# Nanobody swaps against D-alanine–poly(phosphoribitol) ligase subunit 2

Target, from an Acidobacteriota bacterium: MDFSTDWVREIQTLFAEKLFVEVESPDTDLFQQGILDSMSLVELLLQLEQTYGFTVSIMDLDTEDIRTIRKIAELVSARVPAPALVKVR

Starting nanobody: EVQLVESGGGLVQPGGSLRLSCAASGRTFSQADMGWFRQAPGQEREFVALIDPTGSHTDYSDSAKGRFTISRDNAKNTVYLQMNSLKPEDTGVYFCAALEIYLALKFYWGQGTQVTVSS

Folding the sequences together gives this model.
């Protein structure tokens, strides 16, 4: 099973359903397009934890790790310990 | 450049209230989202509340909703956190933050103020 491809779709769905933004390309620059700002970034991080159990220290967050949906998917896939647990939550 | 100084922390009993203040220096305050974060011993710094430059949009963590209120006074370059119905689990160091997110993620942090909720 290709979990990295699944994560891109999951993050796109999260943007659409929780942040109310349709992001058609996983390579869209989320900062340049104004899709991510302080409020939506905090909401994104809360939703990632609530939905998938993903956590990251906000002090350690790198701009380039969250610049696009593809990057967010890569970040989440590398740090989530159990894909089955993510889908249950 | 932003310099942030928190105050108003202290020791309170469960159920009590505290009001934290964060004095910001510099012109970037009026354009920045401002927030409060907290850190309990041995834990990561966690989000508490955020307020936009106008004061009209706020966001809260689940643990803060209904008990804490963030506000700002742009004339005084100050952001506040009113904390009511305090619980021992609210104990920690509370940090004021200024967040600037244009083309890159930029966070500015204060030194923190201690809040201890204990009977």
């Amino acid at each position: 099973m290709d979990f990295s491809t699944d994560w891109v779709r999951e993050i796109q769905t999260l943007f659409a359903e929780k942040l109310f933004v349709e992001v058609e390309s996983p390579d869209t620059d989320l900062f340049q397009q104004g899709i991510l700002d302080s409020m939506s970034l905090v909401e994104l991080l809360l939703q990632l934890e609530q939905t998938y159990g993903f956590t990251v220290s906000i002090m350690d967050l790198d701009t380039e790790d969250i610049r696009t949906i593809r990057k967010i998917a890569e970040l989440v896939s590398a740090r989530v310990p159990a894909p089955a647990l993510v889908k249950v939550r | 450049e932003v310099q942030l100084v928190e105050s108003g922390g202290g020791l309170v009993q469960p159920g009590g209230s505290l009001r934290l203040s964060c004095a910001a220096s510099g012109r970037t305050f009026s354009q920045a989202d401002m927030g409060w974060f907290r850190q309990a011993p041995g834990q990561e710094r966690e989000f508490v509340a955020l307020i936009d430059p106008t004061g009209s949009h706020t966001d809260y963590s689940d643990s803060a909703k209904g008990r804490f209120t963030i506000s700002r006074d742009n004339a005084k370059n100050t952001v506040y956190l009113q904390m009511n119905s305090l619980k021992p689990e609210d104990t920690g160091v509370y940090f004021c933050a200024a967040l600037e997110i244009y083309l890159a993620l930029k966070f500015y942090w204060g030194q923190g103020t201690q809040v201890t909720v204990s009977s």

The site was largely helical, mixing nonpolar target residues such as Phe31, Met39, Leu41, Val42 and Ile58 with polar ones such as Ser38, Glu43 and Thr63. The nanobody met it with all three CDR loops and part of its framework.

All structures and effects here came from prediction, and none was confirmed by experiment. Each mutant was built from and compared with the incumbent, the best design up to that point. Swaps always refer to the nanobody, numbered sequentially rather than by an antibody scheme.

## 1. Asp33Ala + Leu103Gly + Ala104Gly

Asp33 in CDR1 hydrogen-bonded to target Ser38. In CDR3, Leu103 lay against target Gln32, its backbone bonded to Arg67, and Ala104 grazed Thr63. Predicted affinity decreased. No reliable binding pose emerged, so the cause was unclear, though adjacent glycines may have loosened the loop.

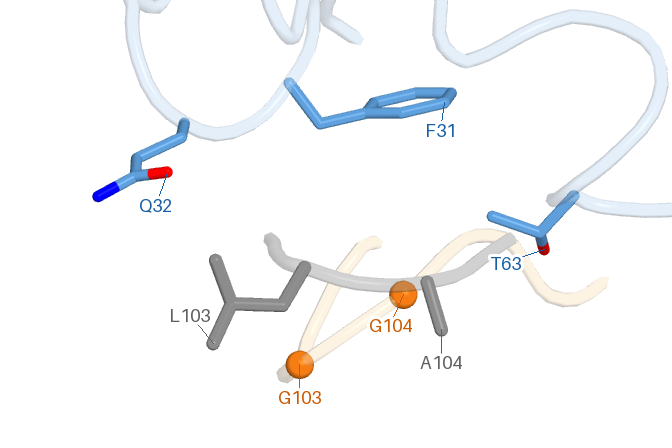
Leu103Gly and Ala104Gly near target Phe31, Gln32 and Thr63, with old side chains gray, new ones orange and target residues blue. Dashes in these pictures mark polar contacts in a single prediction; the text goes by what most predictions agree on, which may be fewer bonds.

## 2. Asp52Ser + Phe107Trp

Asp52 in CDR2 brushed target Met39, while Phe107 in CDR3 rested on target Ile58. The calculation disfavored the pair. It could not place the nanobody with confidence, leaving no contacts to interpret.

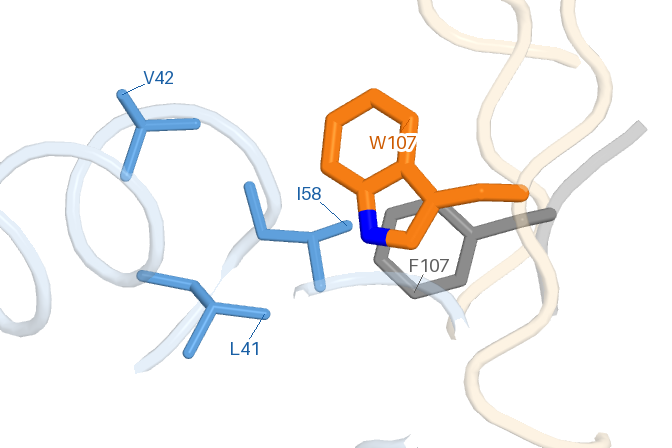
Phe107Trp beside target Leu41, Val42 and Ile58.

## 3. Leu50Ser + Leu103Lys + Phe107Trp

Leu50 in CDR2 covered target Ser38 and Met39, Leu103 met Gln32, and Phe107 met Ile58. Predicted affinity fell, again without a dependable pose. Trp107 was shared with the previous mutant and may have been too bulky, but was never tested alone.

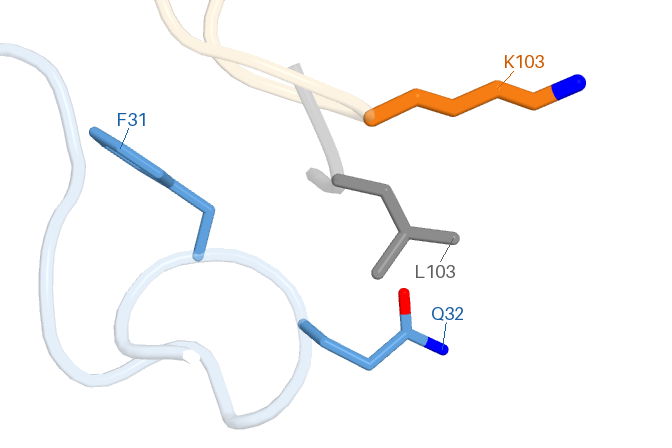
Leu103Lys near target Phe31 and Gln32.

## 4. Thr58Ala + Asp59Leu + Ala104Gly

In CDR2, Thr58 skimmed target Met39 and Asp59 sat near the like charge of target Glu43. Ala104 grazed target Thr63. Predicted affinity increased, making this the incumbent.

Leu59 packed against target Met39, Val42 and Glu43, while Ala58 made no steady contact and Gly104 still grazed Thr63. Trading charge repulsion for nonpolar packing plausibly helped, although no swap was isolated.

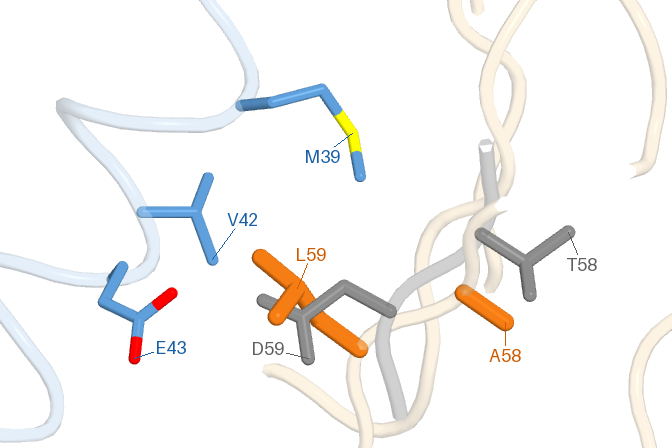
Asp59Leu and Thr58Ala with target Met39, Val42 and Glu43.

## 5. Leu105Phe

In the incumbent, Leu105 of CDR3 leaned on target Leu41. The calculation favored the swap, and it was carried forward.

Phe105 reached target Phe31, Leu41, Leu61, Asp62, Thr63 and Ile66, and its backbone hydrogen-bonded to Thr63. The larger, flat ring probably filled a mostly hydrophobic pocket that leucine only partly occupied.

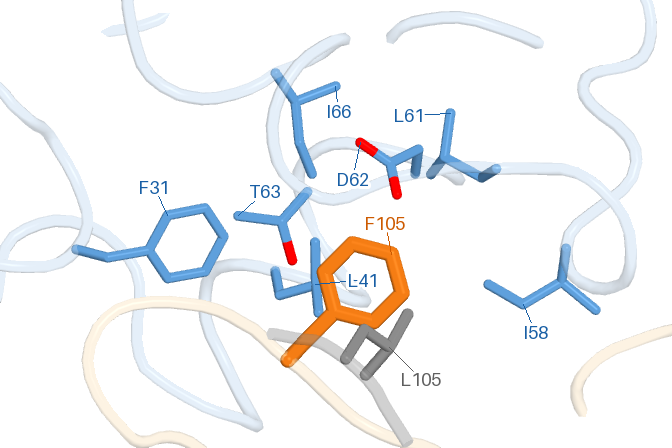
Leu105Phe among target Phe31, Leu41, Ile58, Leu61, Asp62, Thr63 and Ile66.

## 6. Ile101Val + Leu103Glu + Phe105Leu

Ile101 in CDR3 contacted target Phe31, Asp37 and Ser38, Leu103 engaged Gln32 and Arg67, and Phe105 occupied its pocket. Predicted affinity dropped.

Val101 kept the same partners, but Glu103 only brushed target Thr63 and Arg67. Leu105 lay against target Ser38, Leu41 and Ile58, without the bond to Thr63. Losing the ring likely contributed, given the previous mutant.

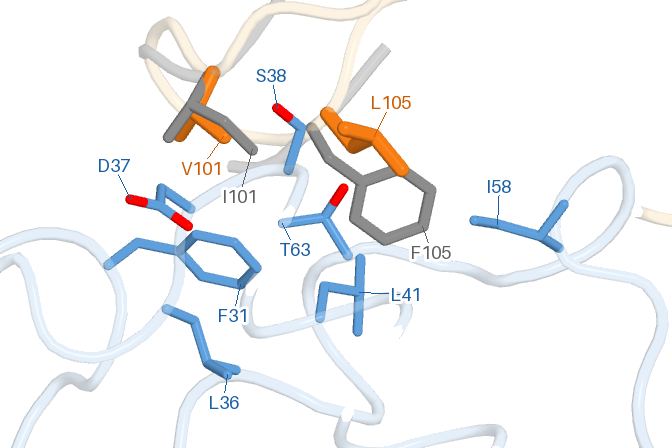
Phe105Leu and Ile101Val near target Phe31, Asp37, Ser38, Leu41, Ile58 and Thr63.

## 7. Asp33Tyr

Asp33 touched and hydrogen-bonded to target Ser38. Tyrosine was disfavored by the calculation. It packed against target Ser38 and Met39 without that bond, and its bulk may have suited this spot poorly.

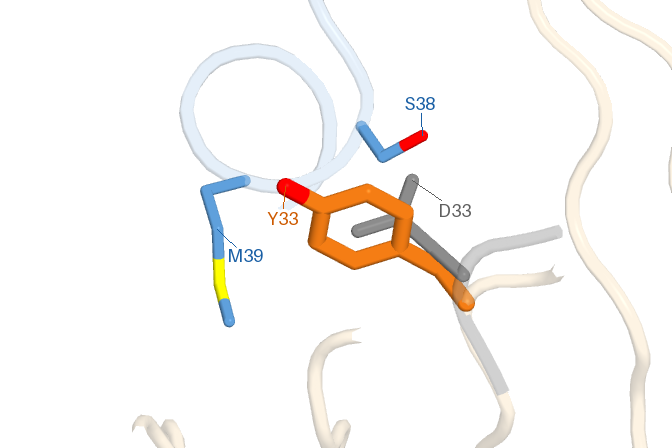
Asp33Tyr beside target Ser38 and Met39.

## 8. Asp33Ala + Ile101Val

Asp33 still bonded to target Ser38, and Ile101 lay on Phe31, Asp37 and Ser38. Predicted affinity rose, and both swaps entered the incumbent.

Ala33 made only faint contact with target Ser38 and Met39, Val101 retained isoleucine's partners, and nanobody Asp52 settled against Met39. The lost hydrogen bond was apparently dispensable. Smaller side chains may have eased the fit, but neither swap could be credited separately.

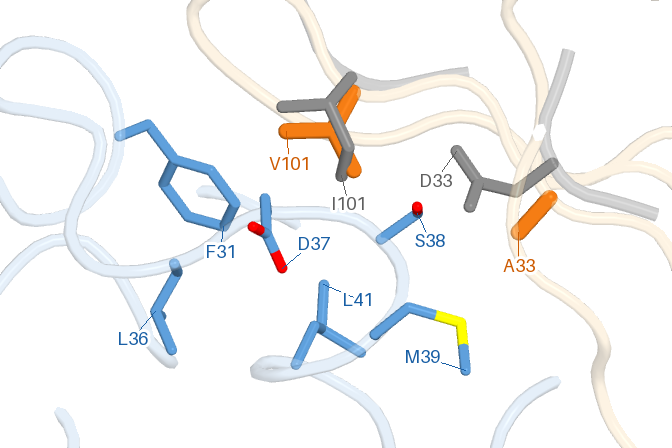
Ile101Val and Asp33Ala near target Phe31, Asp37, Ser38 and Met39.

## 9. Leu103His

Leu103 rested on target Gln32, with its backbone bonded to Arg67. Predicted affinity was essentially unchanged, so the incumbent stayed. His103 lost the Gln32 contact but kept the backbone bond, suggesting that this packing mattered little.

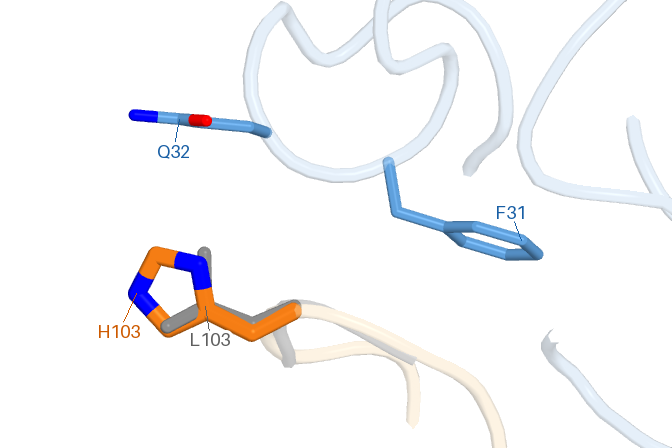
Leu103His near target Phe31 and Gln32.

## 10. Asp52Ser + Leu103His

Asp52 lay against target Met39, and Leu103 engaged Gln32 and Arg67. The calculation showed no clear preference. Ser52 still met Met39 and His103 kept the Arg67 bond, so the charge at position 52 seemed unnecessary.

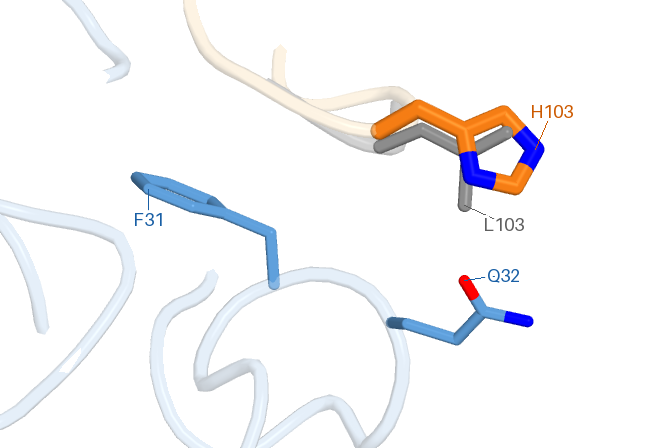
Leu103His with target Phe31 and Gln32.

## 11. Leu99Ala

Leu99 in CDR3 pressed against target Ser38. With alanine there, predicted affinity decreased. Ala99 hardly reached Ser38, probably leaving a gap that a new contact between nanobody Phe107 and target Leu41 did not offset.

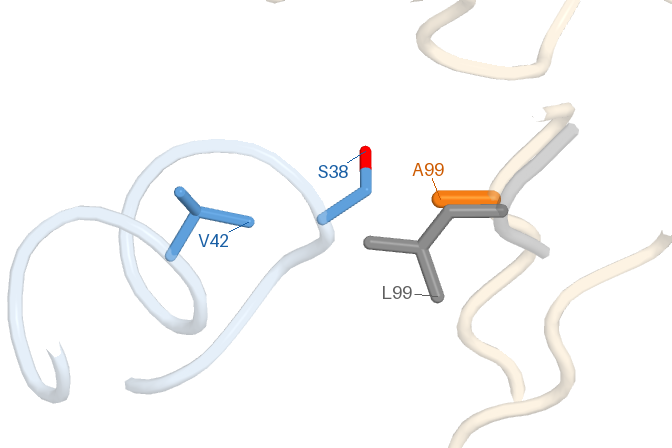
Leu99Ala beside target Ser38 and Val42.

## 12. Leu59Asp + Leu103Trp

Leu59 now covered target Val42, Glu43 and Leu46, while Leu103 engaged Gln32 and Arg67. The calculation strongly disfavored this mutant.

Trp103 preserved both of leucine's interactions, whereas Asp59 gave up the packing and put a negative charge back beside target Glu43. That made Asp59 the likelier cause, though a cost from tryptophan was not excluded.

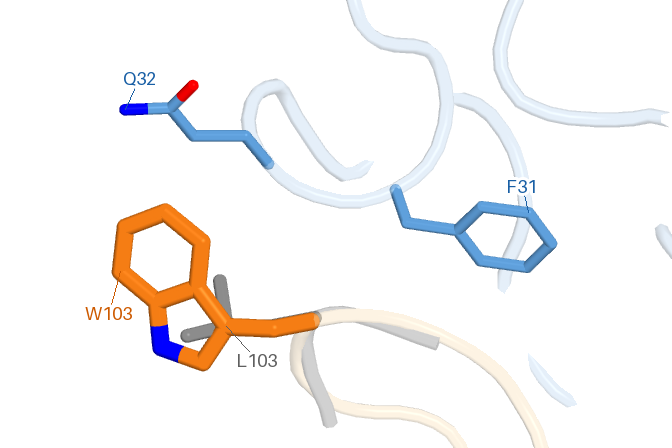
Leu103Trp near target Phe31 and Gln32.

## 13. His57Lys + Leu103His

His57 in CDR2 skimmed target Met39, and Leu103 met Gln32 and Arg67. Predicted affinity held about level. Lys57 remained marginal and His103 retained the backbone bond, consistent with both side chains being peripheral.

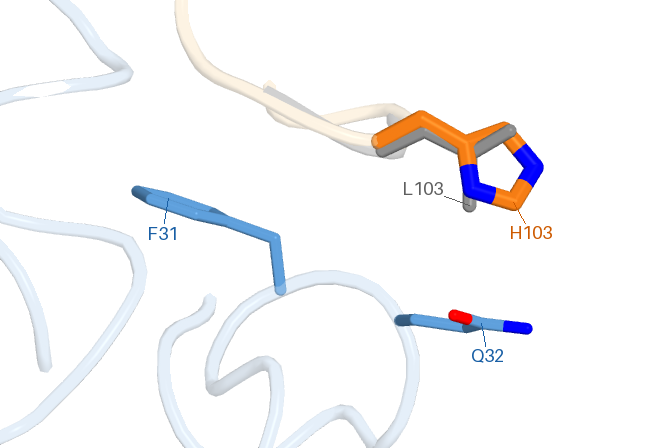
Leu103His alongside target Phe31 and Gln32.

## 14. His57Lys

His57 had only its glancing contact with target Met39. The swap was neither favored nor disfavored. Lys57 touched Met39 just as lightly, and its positive charge apparently found no useful partner.

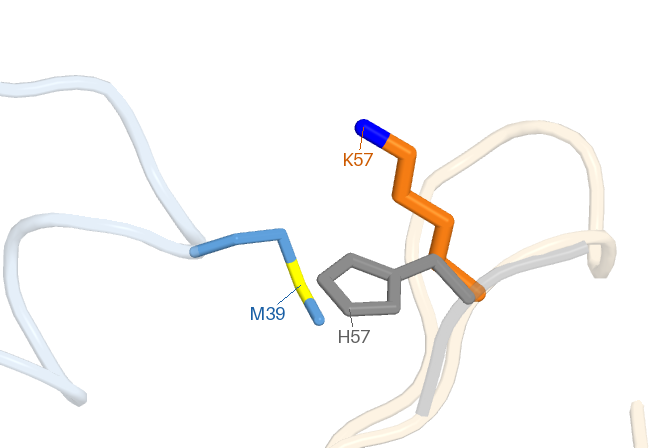
His57Lys beside target Met39.

## 15. Ile51Val + Leu59Met + Phe105Lys

Ile51 in CDR2 grazed target Met39, Leu59 covered Val42, Glu43 and Leu46, and Phe105 sat in the pocket lined by Phe31, Leu41, Leu61 and Ile66. Predicted affinity fell sharply.

Val51 stayed marginal, and Met59 packed against target Met39, Val42 and Glu43. Lys105 merely brushed target Thr63, and nanobody Leu103 lost its hold on Gln32 and Arg67. A charged side chain poorly suited to the hydrophobic pocket was the most plausible cause.

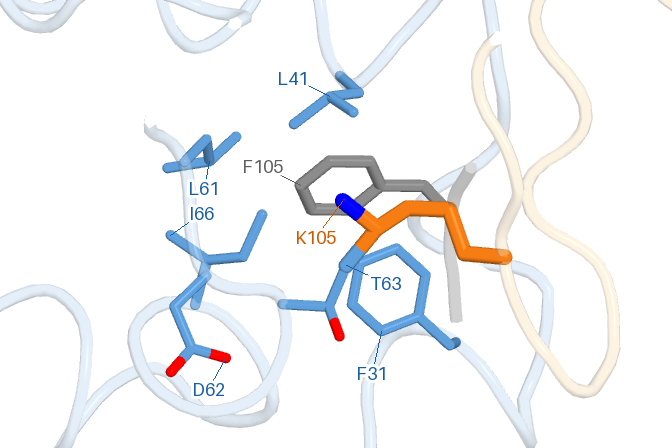
Phe105Lys with target Phe31, Leu41, Leu61, Asp62, Thr63 and Ile66.

## 16. Leu59Glu + Gly104Ser

Leu59 lay across target Val42, Glu43 and Leu46, and Gly104 lightly touched Phe31 and Thr63. The pair was disfavored by the calculation.

Ser104 packed against target Thr63. Glu59 reached target Met39 but lost leucine's contacts and sat near Glu43, probably repeating the repulsion inferred for aspartate.

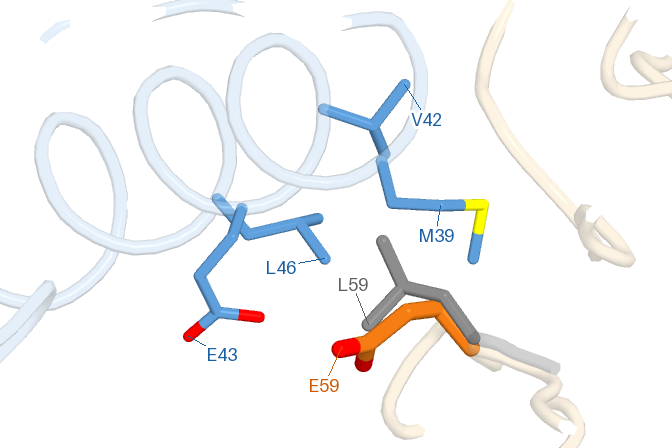
Leu59Glu near target Met39, Val42, Glu43 and Leu46.

## 17. Asp52Ser + His57Lys + Leu103His

Asp52 rested on target Met39, His57 skimmed it, and Leu103 engaged target Gln32 and Arg67. Predicted affinity scarcely moved. The Met39 contacts and the backbone bond to Arg67 persisted, suggesting that these swaps were tolerated together.

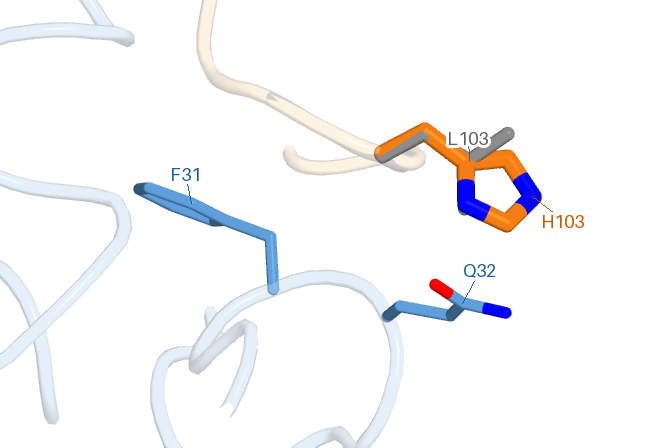
Leu103His next to target Phe31 and Gln32.

## The best design

Mutant 8 remained the incumbent: EVQLVESGGGLVQPGGSLRLSCAASGRTFSQAAMGWFRQAPGQEREFVALIDPTGSHALYSDSAKGRFTISRDNAKNTVYLQMNSLKPEDTGVYFCAALEVYLGFKFYWGQGTQVTVSS

It carried Asp33Ala + Thr58Ala + Asp59Leu + Ile101Val + Ala104Gly + Leu105Phe. Its predicted affinity was far above the starting nanobody's, with moderate confidence in the modelled interface.

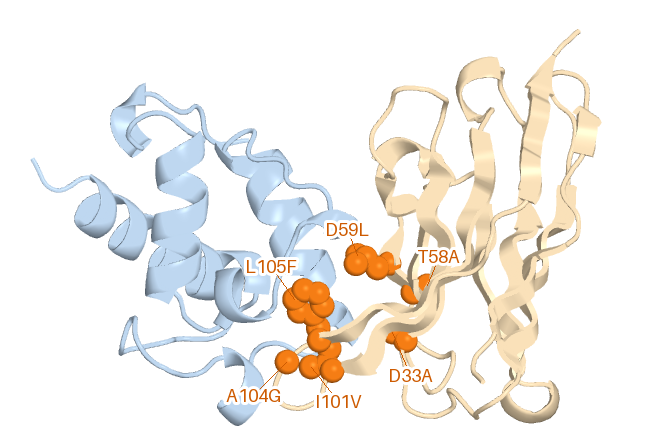
The final complex, with the target pale blue, the nanobody pale orange and side chains differing from the start as orange spheres.

## What the target wants

The predictions favored an aromatic ring at nanobody position 105, in the pocket of target Phe31, Leu41, Leu61 and Ile66. At nanobody position 59 they favored a nonpolar side chain such as leucine over target Val42, Glu43 and Leu46. Around target Ser38, they preferred leucine to alanine at 99, and the smaller pair Ala33 and Val101.

Nanobody Phe37, Phe107 and Trp109 covered target Ile58, while Phe47 and Leu50 covered Val42, though none was tested alone. Nanobody positions 52, 57 and 103 tolerated serine, lysine and histidine respectively, with the backbone at 103 still bonded to target Arg67.

The calculation argued against tyrosine at 33 and, less directly because other swaps came along, against acidic residues at 59, lysine at 105 and tryptophan at 107.